Researcher: The binder covers a patch of strands, loops and a helix on a putative lumazine-binding protein from Bacillota.

The target sequence is METRREKSIRDLLEQYFDAISNADVVKLKTIFHPNASMYGYLGDQVVVGTPEIFYADLNSKPSMIKQNIKCTCVVDSIQVISNTATASILVDNFYGVATVNDSFHLIKFDNEWKIVCKTFTTL

The starting minibinder, of 87 residues, is DLDPPILPNRRQARLYVDRRLREVAARLSGTLDRDALQLFRFIATLNAYGRERDLLDASPDGSVDREALAREIEVAAEEALAVVRAQ

The predicted pose of the binder on its target:
């Protein structure tokens, strides 16, 4: 049975997936903390930075929705401990080219959950 | 030459894409600062993977002409560089 706080995280992850599907950077900036970090692997290319890299990529081309790309998301895990959380999702067929595992650390800040770190890898 | 003219499958095409992108990024490391180079790598990889997919989808046996893929990778890299320079 999912707790109220776990449902809050699930709702955020659904908004995250909606935002990436529509390349909605304005919405993503409300989901990520302004000082968030982002680390990962896109193929064998390491990324050490912030979500600004992700925003620039999303802004550089039409959204998956506009391209009629059928992308899906499965929530693998959610753990909430007081005002912190971790979560992971599997994003399949991102831009038609990749399966991506995203792992998130979140905090509750000003009564809202924010992603403070994303790690990711293509599979 | 160590690179065959035909890459026989998706796995070999992807290995070629990844290697060529590392080579392009290495050439740009003297031109772009660290943040610009990371943005370049992120955008160029997704662009190149999309162009690779288009070639694979058009291939009845799943093989890819290496020179055609090399040209697509260069286009992907140039598009990525344009985005980086517009920042």
């Amino acid at each position: 049975m999912e707790t109220r706080r776990e449902k809050s995280i699930r709702d955020l992850l659904e908004q995250y997936f909606d935002a990436i599907s529509n390349a909605d950077v304005v919405k993503l900036k409300t989901i990520f903390h302004p000082n968030a970090s982002m680390y990962g692997y896109l193929g064998d290319q390491v990324v050490v930075g912030t979500p600004e890299i992700f925003y620039a990529d999303l802004n550089s081309k039409p959204s998956m929705i506009k391209q009629n790309i059928k992308c899906t998301c499965v929530v693998d895990s959610i753990q909430v401990i007081s005002n912190t959380a971790t979560a992971s999702i599997l994003v399949d067929n991102f831009y038609g080219v990749a399966t991506v595992n995203d792992s998130f650390h979140l905090i509750k800040f000003d009564n809202e959950w924010k992603i403070v770190c994303k790690t990711f890898t293509t599979l | 030459d160590l690179d065959p003219p035909i890459l026989p499958n998706r796995r070999q095409a992807r290995l070629y894409v990844d290697r060529r992108l590392r080579e392009v990024a290495a050439r740009l490391s003297g031109t772009l600062d660290r943040d610009a180079l990371q943005l370049f790598r992120f955008i160029a990889t997704l662009n190149a993977y999309g162009r690779e997919r288009d070639l694979l989808d058009a291939s009845p046996d799943g093989s890819v002409d290496r020179e055609a893929l090399a040209r697509e990778i260069e286009v992907a890299a140039e598009e990525a560089l344009a985005v980086v320079r517009a920042q």

Modeller: Every structure and outcome here is a computed prediction, and none comes from an assay. Each mutant is compared with the baseline, the best design so far.

Researcher: In the binder's second helix, Y49 rests against target V97. What does Y49K do?

Modeller: The ranking is about the same, so the baseline stays. Lysine also touches V97, perhaps substituting its long carbon chain for the ring.

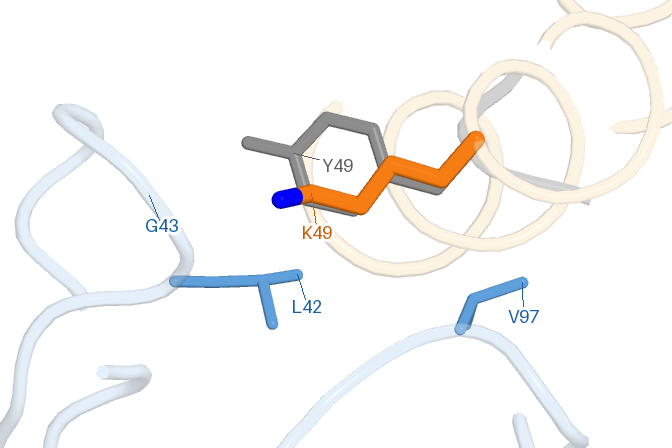
Y49K beside target L42, G43 and V97, with the old side chain gray, the new one orange and the target's residues blue. Throughout, dashed lines are the polar contacts of just the one model drawn; only those that persist from model to model count as bonds in the text.

Researcher: What about Y49W with Q38N? Binder Q38, in the same helix, touches target V48 and hydrogen-bonds to its backbone.

Modeller: The modelled interaction gets stronger, and both mutations carry forward. Asparagine keeps glutamine's contacts, while tryptophan spreads over target L42, G43, V97, A98 and T122. That coverage may help, but this pair cannot assign the credit.

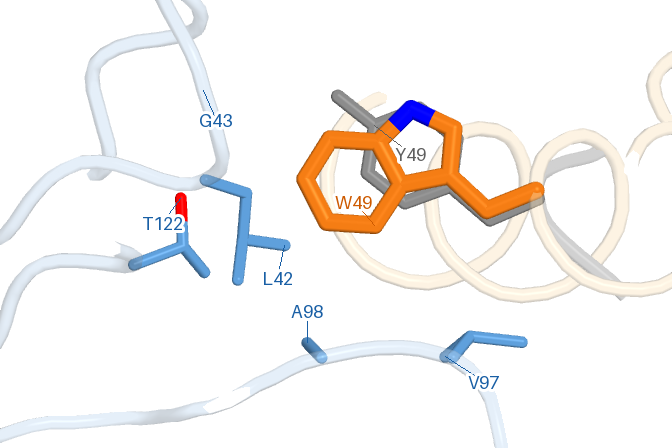
Y49W among target L42, G43, V97, A98 and T122.

Researcher: Binder N38 now holds that bond to target V48. How does N38R fare?

Modeller: It ranks higher and becomes the baseline. Arginine lies against V48 without the hydrogen bond. Binder R41 and T45 gain contacts with target Q45, and binder I43 with target A56, so the benefit may come from how the whole helix settles.

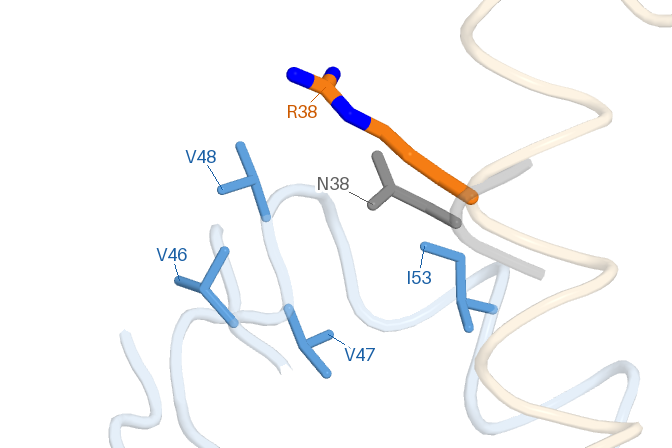
N38R near target V46, V47, V48 and I53.

Researcher: Binder R22, in the first helix, forms a salt bridge with target D44, and binder R41 leans on target Q45. What happens with R22A and R41Q?

Modeller: The mutant ranks far lower and cannot be placed reliably on the target. Alanine cannot form the salt bridge, a plausible cause, though either mutation could be responsible.

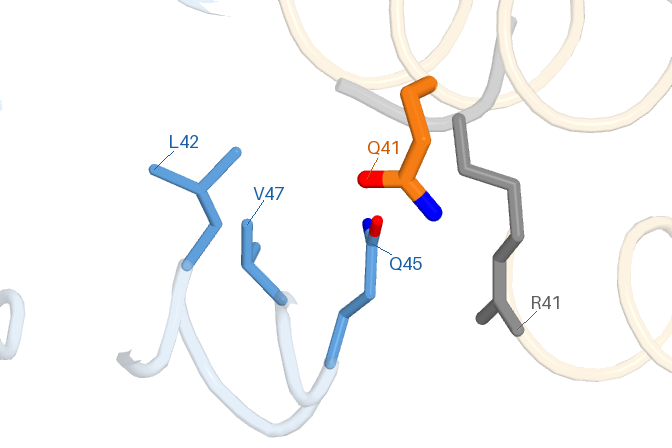
R41Q, overlaid on the baseline pose, with target L42, Q45 and V47.

Researcher: Also in the first helix, binder R14 hydrogen-bonds to the backbone of target V97. And R14M?

Modeller: The modelled interaction gets weaker. Methionine finds no lasting contact, and binder R22 loses its salt bridge. Arginine's hydrogen-bonding tip probably helps hold this helix in place.

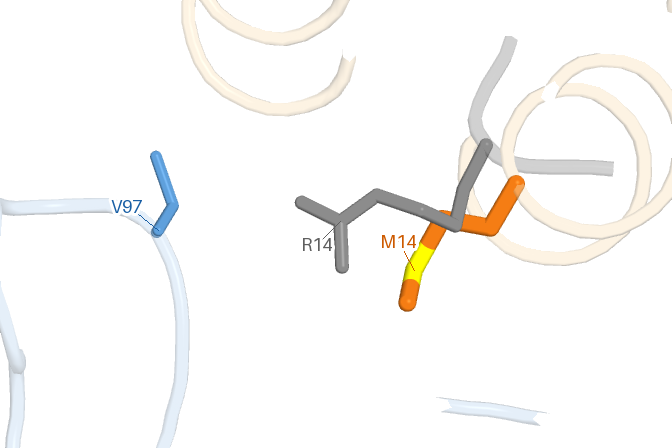
R14M beside target V97.

Researcher: Binder F42, in the second helix, sits among target M38, L42, V47, I53, F54 and D57. What if F42H comes with R41L, next to target Q45?

Modeller: That pair ranks much lower. Leucine still touches Q45, but histidine loses target M38, V47 and F54. A smaller, more polar ring probably suits this oily pocket poorly, although its effect is not isolated.

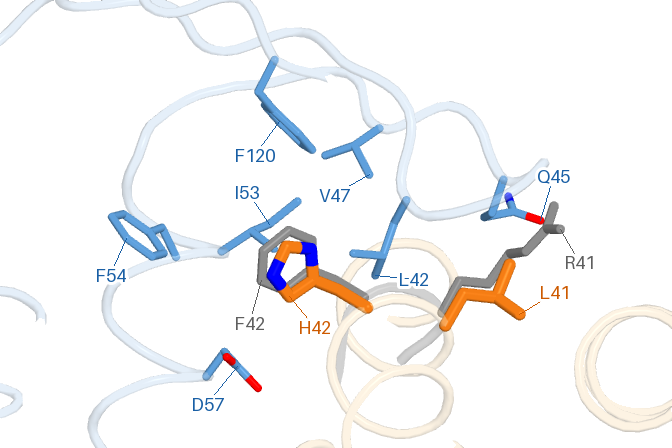
F42H and R41L with target L42, Q45, V47, I53, F54 and D57.

Researcher: Binder R38 touches target V48, and binder R41 target Q45. How do R38K and R41Y compare?

Modeller: They rank about level with the baseline, which stays. Lysine hydrogen-bonds to the V48 backbone, while tyrosine rests on Q45 and bonds to it through its own backbone. Both sites seem to allow some variety.

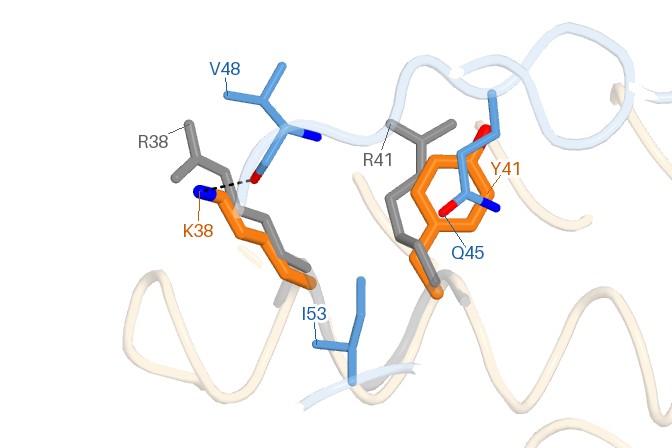
R38K and R41Y near target Q45, V48 and I53.

Researcher: Suppose R38E, beside target V48, is paired with L46G, where the binder's leucine meets target L42?

Modeller: The modelled interaction gets far weaker. Glutamate only grazes target V46, V47 and V48, and glycine holds no stable contact. Glycine removes a hydrophobic side chain and may loosen the helix, but the charge reversal could also contribute.

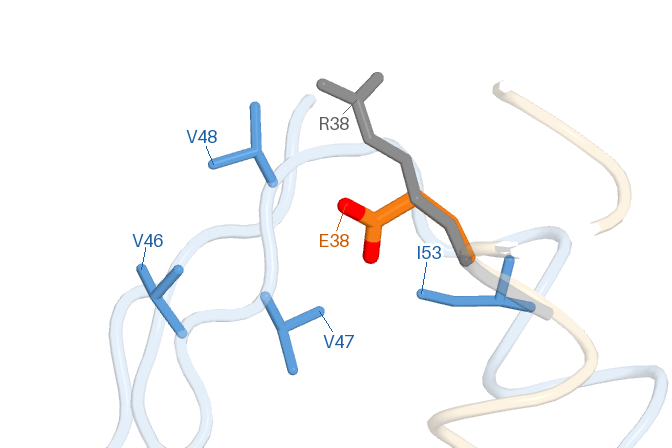
R38E alongside target V46, V47, V48 and I53.

Researcher: Binder F42 occupies the pocket around target I53 and F54. What does F42W do there?

Modeller: It ranks lower. Tryptophan keeps the old partners, reaches target F120 and hydrogen-bonds to target D57. However, binder R38, I43 and T45 each lose a contact, suggesting that the bulkier ring fits at its neighbours' expense.

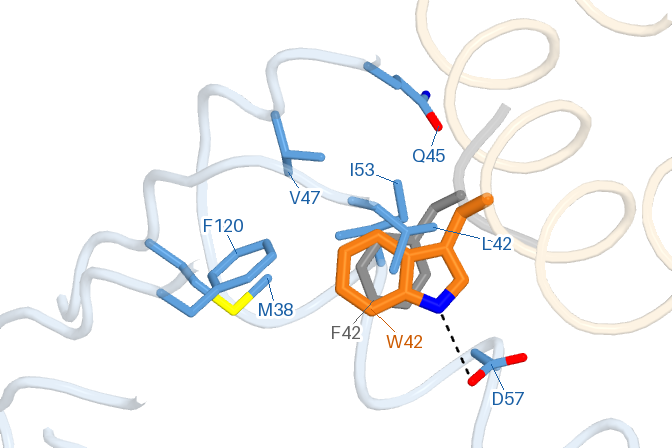
F42W among target M38, L42, V47, I53, D57 and F120.

Researcher: A turn further along, binder T45 touches target L42 and hydrogen-bonds to target Q45. What about T45I?

Modeller: The ranking is far lower, and no dependable bound arrangement emerges. Isoleucine lacks the hydroxyl and adds bulk, so lost bonding or crowding could explain it.

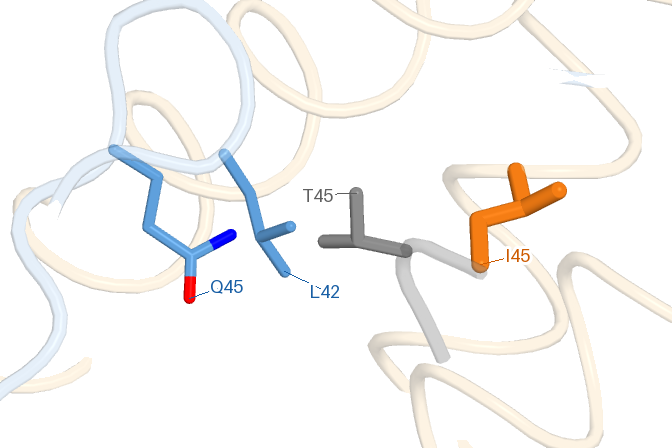
T45I, overlaid on the baseline pose, with target L42 and Q45.

Researcher: Binder R53 lies on target G96 and V97 and hydrogen-bonds to the backbone of target Y95. How does R53Q fare with R41H, beside target Q45?

Modeller: The modelled interaction is essentially unchanged, and neither mutation is kept. Glutamine only brushes the loop. Histidine stays against Q45, which gains hydrogen bonds from the binder backbone at 41 and 42. These may compensate, or the loop contacts may matter little.

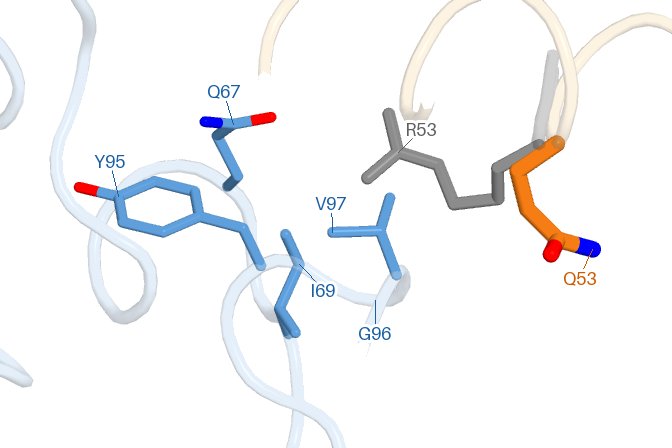
R53Q near target Y95, G96 and V97.

Researcher: What happens when R14F, at the bond to target V97, joins F42I, in the pocket by target F54?

Modeller: This mutant ranks far lower. Its placement is too uncertain for contacts to explain why. Losing arginine's hydrogen bond, the pocket's aromatic ring, or both could be the cause.

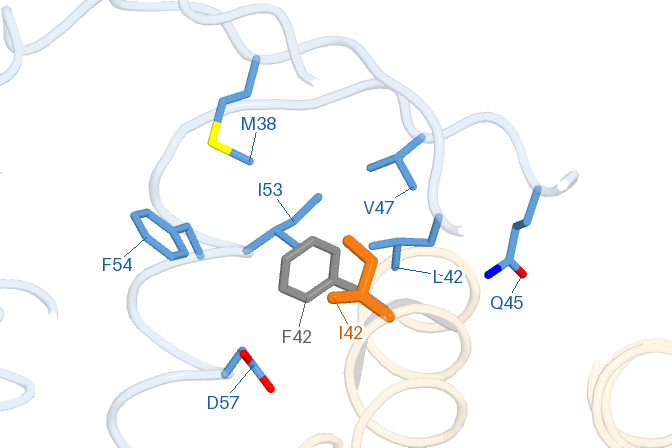
F42I with target M38, L42, V47, I53 and F54.

Researcher: Binder W49 covers target L42, G43, V97, A98 and T122. What does the reversion W49Y show?

Modeller: The ranking hardly moves, so tryptophan stays. Tyrosine touches only V97, while binder D18 gains contacts with target D44. Tryptophan's wider coverage appears dispensable in this baseline.

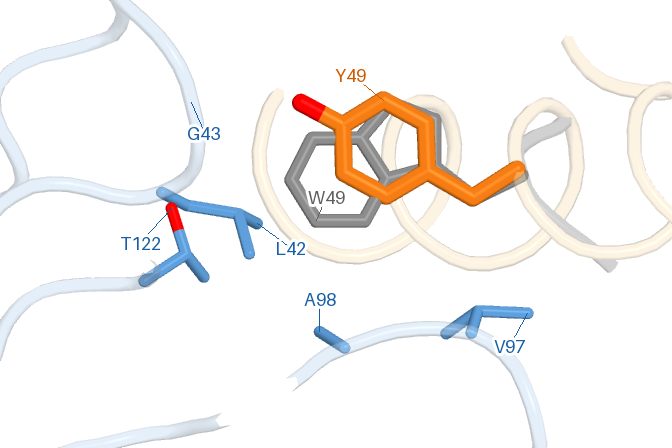
W49Y beside target L42, G43, V97, A98 and T122.

Researcher: And W49Y together with I43S? Binder I43 rests on A56 and D57 in the target's helix.

Modeller: The modelled interaction gets weaker. Serine hydrogen-bonds to D57 but gives up the packing, and tyrosine touches target G43 and V97. Binder R41 and T45 also lose contacts with target Q45. Since W49Y alone is neutral, losing isoleucine's nonpolar bulk is the likelier cause.

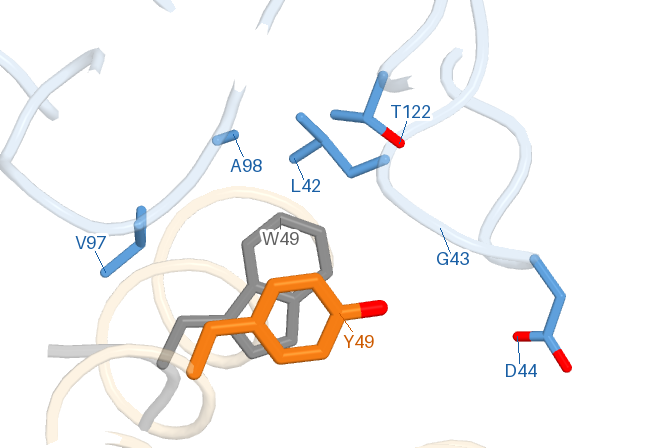
W49Y near target G43, D44 and V97.

Researcher: What does W49V do where the binder's tryptophan spans target L42 and V97?

Modeller: It ranks much lower. Valine scarcely reaches target G43 and V97, and the salt bridge from binder R22 to target D44 disappears. A short, branched side chain probably cannot span the gap.

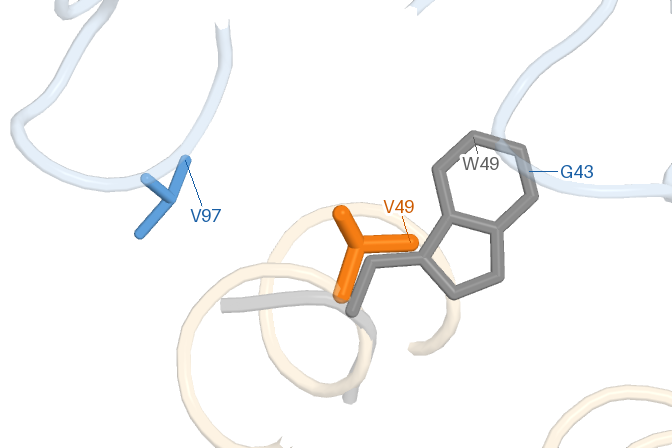
W49V with target G43 and V97, the old binder overlaid on the new pose.

Researcher: Binder F42 touches acidic target D57 as well as the nonpolar pocket. How about F42R?

Modeller: The modelled interaction gets much weaker. Arginine forms a salt bridge with D57 but loses target M38 and V47. The ion pair probably cannot repay the cost of putting a charge in oily surroundings.

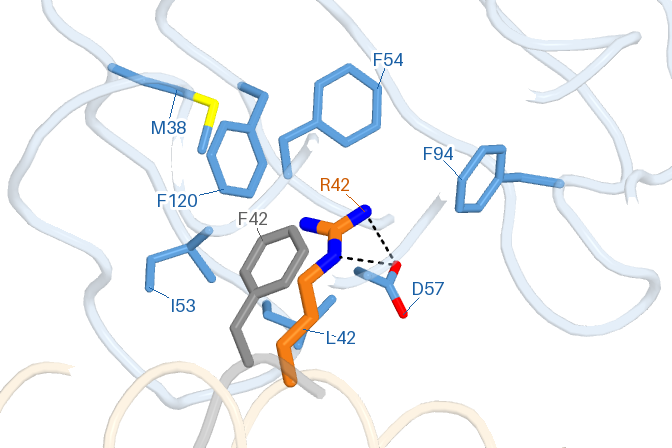
F42R among target M38, L42, I53, F54 and D57.

Researcher: What comes of W49L, where the binder's ring meets target V97, A98 and their neighbours?

Modeller: The mutant ranks far lower. Leucine keeps target L42, G43 and T122 but misses V97 and A98, and binder R22 loses its salt bridge. Hydrophobicity alone seems insufficient. Reach may matter more, since tryptophan, tyrosine and lysine all rest against V97.

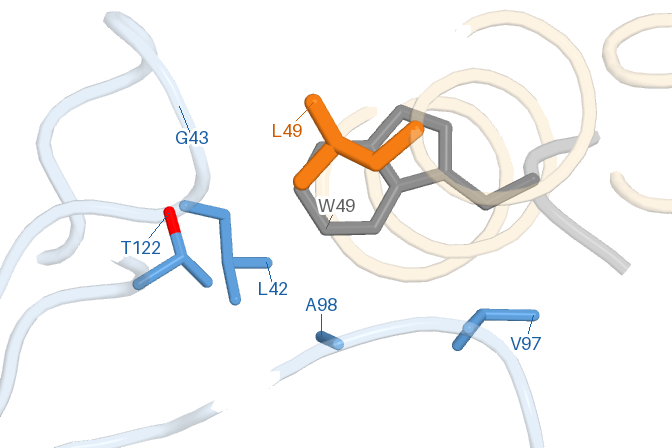
W49L beside target L42, G43, V97, A98 and T122.

Researcher: And F42I by itself, in the pocket where the binder's phenylalanine reaches target M38 and F54?

Modeller: The modelled interaction gets far weaker. Isoleucine retains target L42, V47, I53 and D57 but loses M38 and F54. It probably cannot fill the pocket as the flat ring does, and the drop occurs even without R14F.

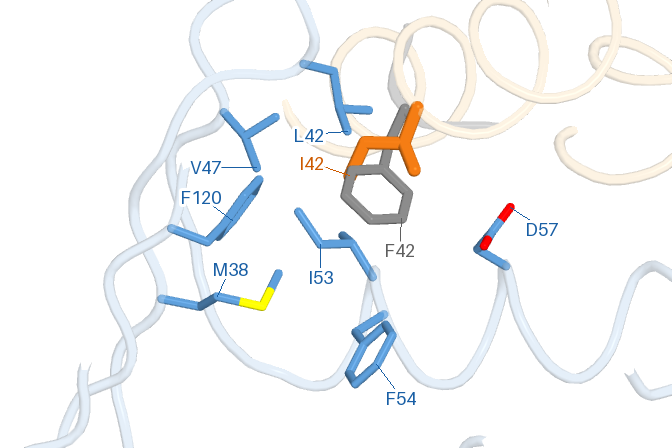
F42I among target M38, L42, V47, I53, F54 and D57.

Researcher: Which design ranks highest overall?

Modeller: The one carrying Q38R and Y49W relative to the start. Its modelled interaction is far stronger than the starting design's, and its interface is predicted with confidence.

Its sequence is DLDPPILPNRRQARLYVDRRLREVAARLSGTLDRDALRLFRFIATLNAWGRERDLLDASPDGSVDREALAREIEVAAEEALAVVRAQ

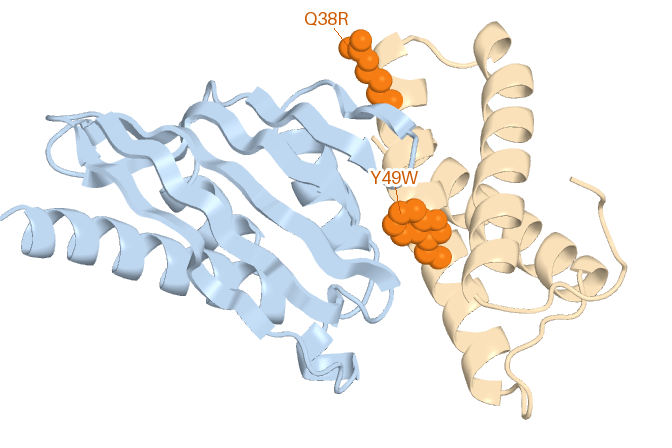
The final complex, with the target pale blue, the binder pale orange and the side chains changed by Q38R and Y49W as orange spheres.

Researcher: What does this target want from a binder?

Modeller: The predictions favor an interface carried by the binder's second helix, with phenylalanine at 42 filling the pocket by target M38 and F54. Binder position 49 does well with tryptophan or tyrosine reaching target V97; lysine matches tyrosine in the starting design. At binder 38, arginine beats asparagine beside target V48.

The predictions also favor keeping binder T45 for its small, hydrogen-bonding side chain, I43 for nonpolar packing and R14 for its bond to the target backbone. The case for binder R22 and L46 is less certain, because they change only in pairs. Binder positions 41 and 53 tolerate some substitution.

The changes to avoid are a smaller, larger or charged replacement for binder F42, valine or leucine at 49, and isoleucine at 45. A new hydrogen bond or salt bridge to target D57 brings no predicted gain when the surrounding packing suffers.